# Side-chain swaps in a minibinder against a clostridial protein

The starting design is a 91-residue helical minibinder that lays its first helix across a pyridoxamine 5'-phosphate oxidase N-terminal domain-containing protein from Clostridia.

Target sequence: MANTFETMSAYLKQHSILTLATIGADGNPVLDTVDYMWTGESLFFFTDLRSRKAANMKNNPYIAAIVTEQDAEFLTAKSVEIYGTVKICEEPAKIGAYMQNFMTRRPQFASLPPNPEIQHNMAVYEIIPTKLRMLDNTIAPGNIDELEIA

Starting design: SKLETIAEVFTNIYLVNVAFFKAEEKVEDDDDDDEDEEKLEELEEEMKDLKGYRAGKVYKALDKGEDPEEPLEELKELAEKIIKKAKKIAQ

The binder's first helix covers a largely nonpolar patch that includes target I95, M99, M103 and M122. Farther along it, K22 and E25 form salt bridges with target E90 and K58. From the second helix, Y59 and L62 rest on the target loop around L112. All structures and binding changes here are computed predictions, not experimental observations. Each variant is built from and compared with the working design, the best so far.

## A7M

What happens when alanine 7, in the binder's first helix, becomes methionine? The swap is expected to reduce affinity sharply. A7 lies against target Q100, whereas M7 reaches target M99 and M103, and binder L3 and I6 lose their hold on M103. The longer side chain seems to crowd out its neighbours, and alanine stays.

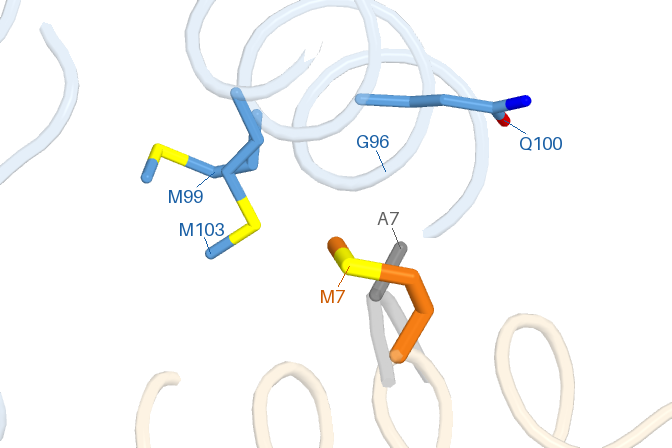
A7M near target G96, M99, Q100 and M103, with the old side chain gray, the new one orange and target residues blue. These views use one predicted model apiece and draw its polar contacts as dashes; the text follows the consensus of the predictions, so the two can differ.

## L15V/E25N

How does the binder fare with shorter residues at 15 and 25? A large drop in affinity is expected. L15 touches target E90, P92 and I95, but valine reaches only P92. Uncharged N25 gives up the salt bridge to target K58. Either loss could be responsible, and neither swap is kept.

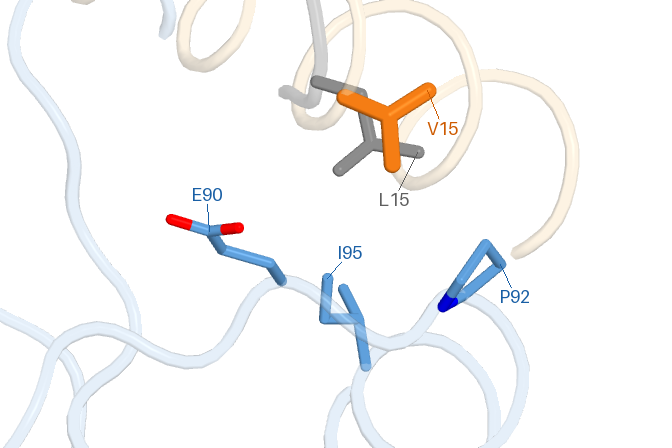
L15V beside target E90, P92 and I95.

## E4Y

Does tyrosine at binder position 4 make a difference? Affinity is expected to stay about the same. E4 only grazes target Q100, and the tyrosine ring settles against it. Covering this polar side chain apparently earns little, so E4 remains.

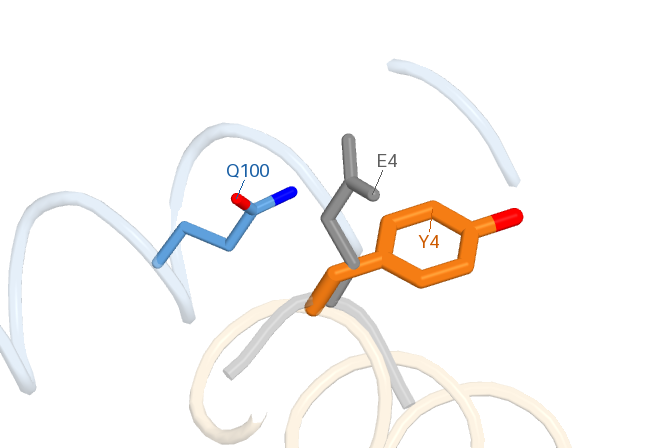
E4Y beside target Q100.

## L62I

What about exchanging leucine for its isomer in the binder's second helix? No real change in affinity is expected. Both side chains offer a similar nonpolar surface to target L112, and the working design keeps leucine.

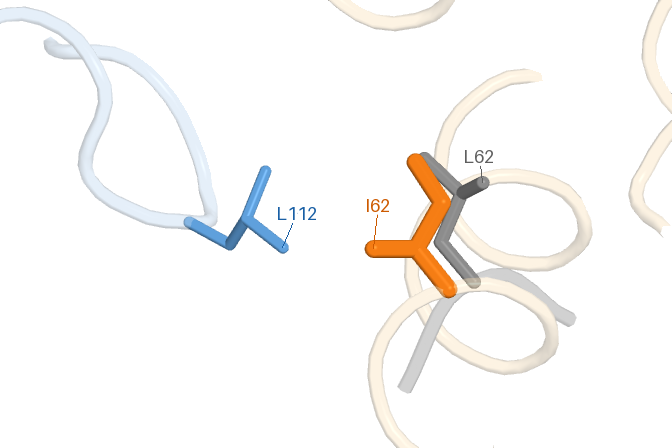
L62I beside target L112.

## F21H

What does histidine do in place of the binder's F21? It is expected to enhance affinity. F21 has no lasting contact with the target, while H21 lies against target L49 and H120 and hydrogen-bonds to the H120 backbone. Its ring nitrogens allow a bond that phenylalanine's ring cannot make, which may help seat this part of the helix. Binder N17 and F20 also meet target H120, and binder T11 gains a hydrogen bond to the backbone of target G96. This variant becomes the working design.

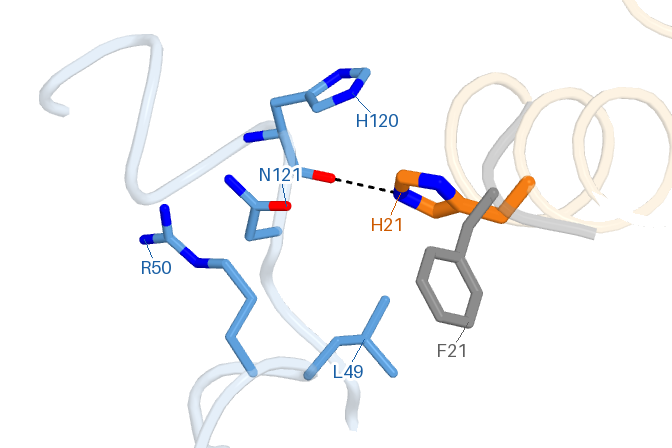
F21H among target L49, R50, H120 and N121.

## V18Y/H21F

What if binder position 18 takes tyrosine while 21 returns to phenylalanine? The pair is expected to reduce affinity greatly. Y18 adds target I88 to valine's contact with E90, but F21 touches only target L49 and loses the bond to H120. Given the previous variant, removing histidine probably contributes, though tyrosine's share is unknown. Both swaps are dropped.

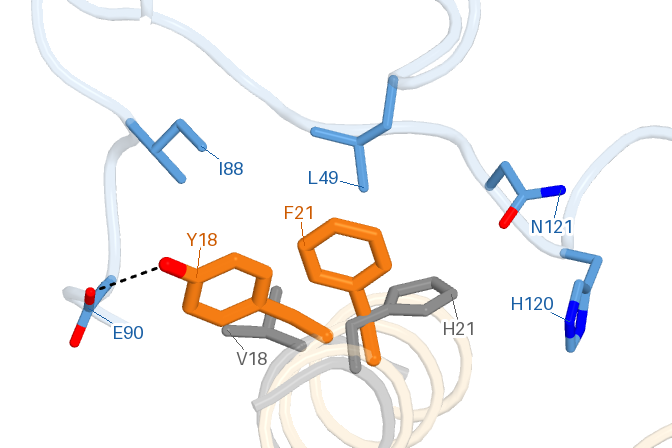
V18Y/H21F with target L49, I88, E90, H120 and N121.

## E4L/T11M

How do nonpolar residues serve at binder positions 4 and 11? Much lower affinity is expected. L4 touches target Q100, as E4 does in the working design. M11 keeps threonine's contacts with target P92 and I95 but loses the hydrogen bond to G96. Methionine may be too long for this spot, although its effect cannot be separated from leucine's. The working design stands.

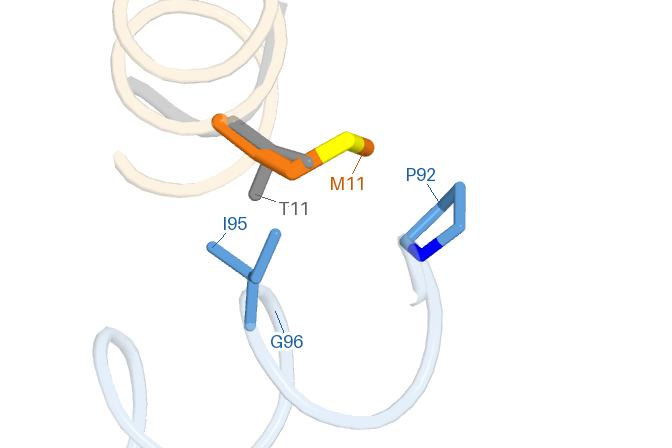
T11M beside target P92, I95 and G96.

## Y59F

Does it matter if the binder's Y59 loses its hydroxyl? The expected affinity hardly moves. In the working design Y59 just brushes target P114, and F59 finds no stable partner, so there seems to be little to lose. Tyrosine is retained.

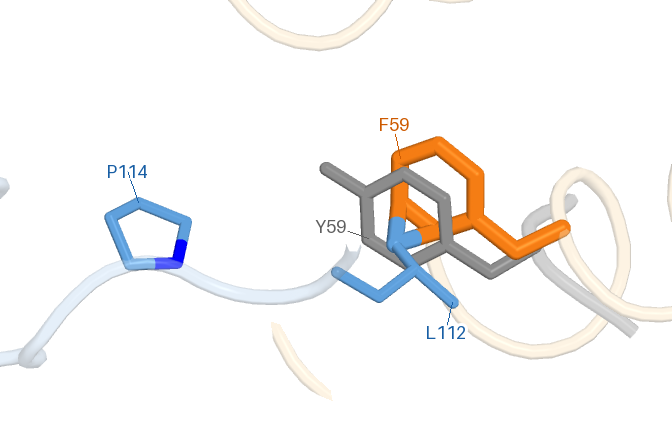
Y59F near target L112 and P114.

## I6V/T11I

What follows from valine at 6 and isoleucine at 11 in the binder? Together they are expected to reduce affinity. V6 still meets target M103, with a shorter side chain. I11 lies against target P92, I95 and G96 but has no hydroxyl to bond with the G96 backbone. Either shorter reach or the missing bond could explain the result, and neither swap carries forward.

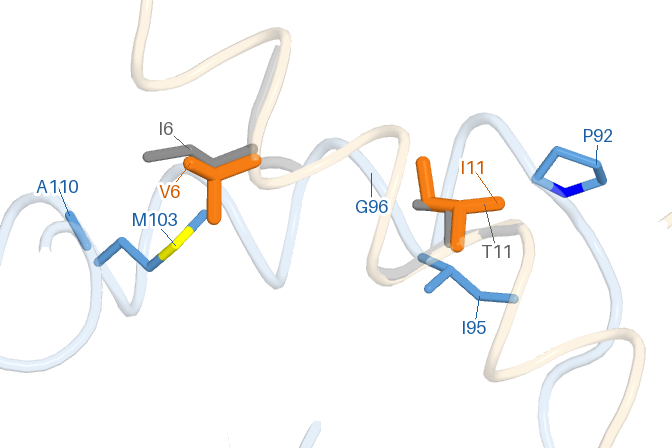
I6V/T11I with target P92, I95, G96, M103 and A110.

## Y14Q/N17Y

What happens with glutamine at binder position 14 and tyrosine at 17? Affinity is expected to be essentially unchanged. Like Y14, Q14 hydrogen-bonds to the backbone of target C89 and V124 and touches I95, A123 and V124. Y17 trades asparagine's bond to the target Q119 backbone and its contact with H120 for packing on L49 and I88. Gains and losses may cancel, and the variant is set aside.

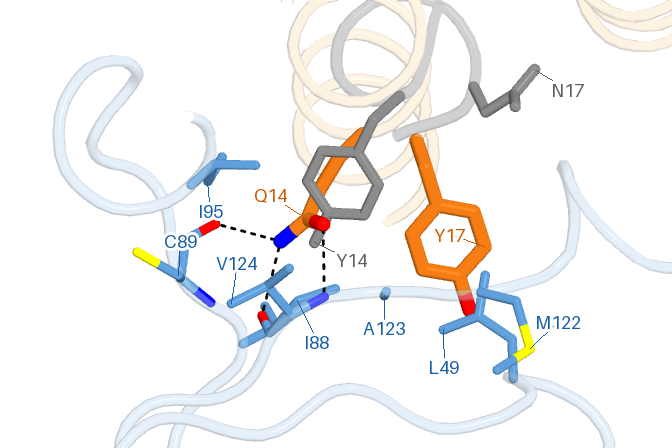
Y14Q/N17Y with target L49, I88, C89, I95, A123 and V124.

## I13H/H21Y

How does the binder take to histidine at 13 and tyrosine at 21? This variant is expected to reduce affinity substantially. H13 barely reaches target Q119, which I13 rests against. Y21 loses histidine's contacts with target L49 and H120, and binder N17 and F20 also leave H120. This fits a preference for the smaller polar ring at 21, though I13H may share the cost. Neither is adopted.

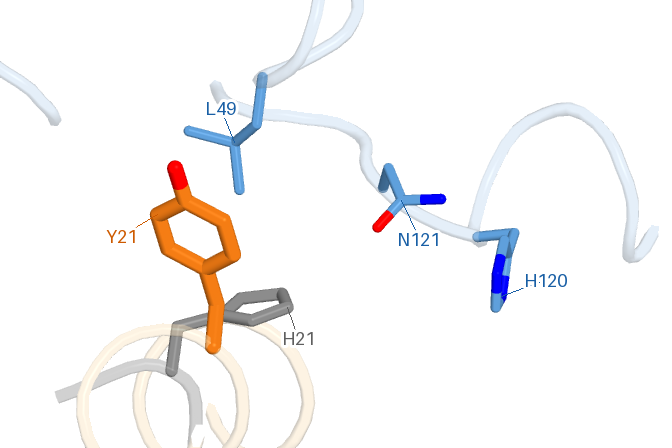
H21Y near target L49, H120 and N121.

## A7N/E25D

What comes of asparagine at binder position 7 and aspartate at 25? The expected effect is reduced affinity. D25 preserves the salt bridge to target K58. N7 leaves target Q100 for G96 and M103, bonding to the G96 backbone while binder T11 loses its own bond there. As with A7M, a larger residue at 7 may disturb its neighbours, but D25 cannot be ruled out. A7 and E25 stay.

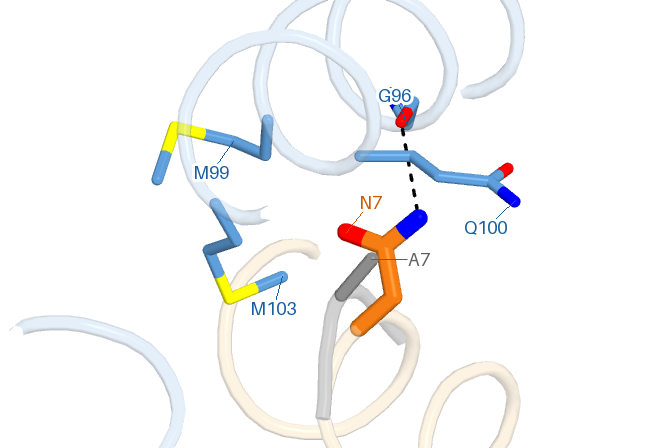
A7N among target G96, M99, Q100 and M103.

## Y14M

What does methionine alone do at binder position 14? The swap is expected to enhance affinity. Tyrosine's backbone bonds to target C89 and V124 disappear, and M14 nestles among target F46, M99, M122, A123 and V124. A flexible nonpolar chain plausibly suits this hydrophobic pocket better than a rigid ring. The binder also shifts, bringing its I6 to target A110 and its F10 to target F109 and P114, so the benefit may not be purely local. M14 joins H21 in the working design.

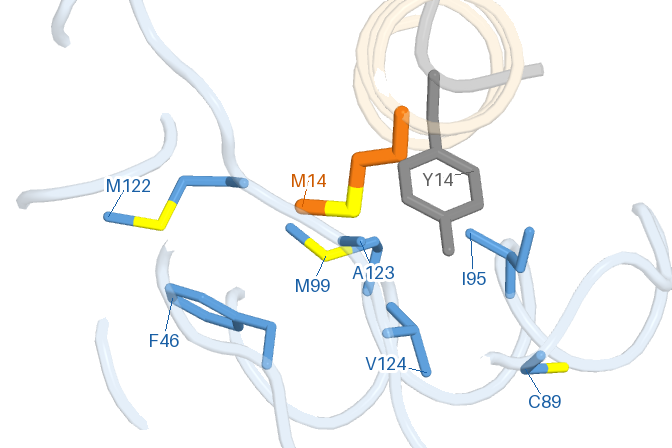
Y14M with target F46, C89, I95, M99, M122, A123 and V124.

## K51V

How does valine compare with lysine at 51, in the binder's second helix? The two are expected to give similar affinity. K51 hydrogen-bonds to the backbone of target H120, whereas V51 leans on target P114 and P116. The nonpolar contact seems to offset the lost bond, and lysine remains.

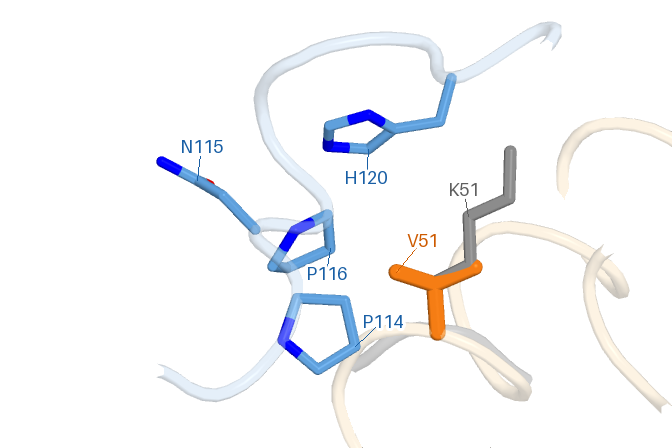
K51V near target P114, N115, P116 and H120.

## F10V/I13N

What is the effect of valine at binder position 10 with asparagine at 13? Little change in affinity is expected. V10 keeps target M99 and gains Q119, but lacks phenylalanine's contacts with F109 and P114. N13 exchanges isoleucine's contact with target P114 for a hydrogen bond to Q119, and binder N17 bonds to that residue's backbone. These polar links may compensate for the lost packing. The working design is unchanged.

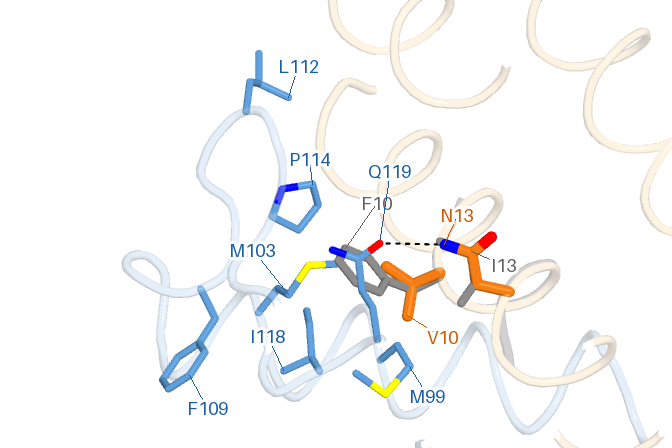
F10V/I13N with target M99, F109, P114 and Q119.

## E4H/I6M

What do histidine at 4 and methionine at 6 do near the binder's N-terminus? The combination is expected to enhance affinity. H4 hydrogen-bonds to target Q100, which E4 scarcely touches. M6 keeps isoleucine's contacts with target M103 and A110 and extends to L112 and P114, while binder K2 gains a bond to the A110 backbone. Both the polar pairing and the longer nonpolar reach could help, and the two swaps are kept together.

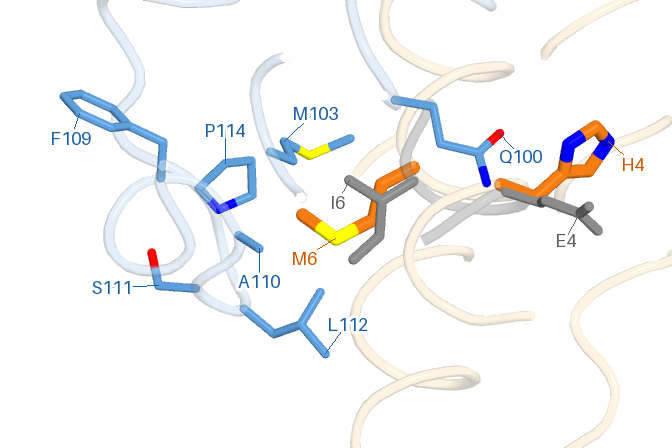
E4H/I6M with target Q100, M103, A110, L112 and P114.

## What this target wants

The best design overall carries E4H/I6M/Y14M/F21H. It is expected to enhance affinity greatly over the start, and its interface is predicted with confidence.

Final design: SKLHTMAEVFTNIMLVNVAFHKAEEKVEDDDDDDEDEEKLEELEEEMKDLKGYRAGKVYKALDKGEDPEEPLEELKELAEKIIKKAKKIAQ

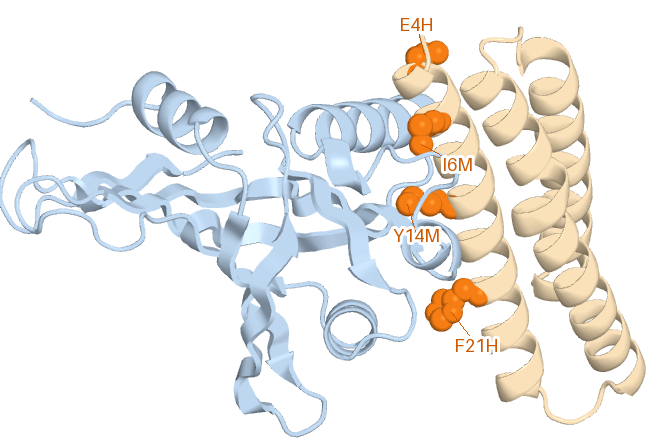
The whole final complex, with the target pale blue, the binder pale orange and side chains that differ from the start as orange spheres.

The predictions favor a first helix that carries most of the interface. The clearest preferences are flexible, nonpolar methionine at binder position 14, in the pocket by target F46, M99 and M122, and histidine at 21, beside target L49, although its bond to target H120 is absent from the final model. A hydrogen-bonding histidine at 4 and a long nonpolar methionine at 6 are favored as a pair.

Binder position 7 appears to need a small residue. With less certainty, since they change only alongside other swaps, the predictions favor threonine at 11, leucine at 15 and glutamate at 25, opposite target K58. The second helix tolerates the swaps tried at 51, 59 and 62. The predictions argue against bulk at 7, larger nonpolar residues at 11, and phenylalanine or tyrosine at 21.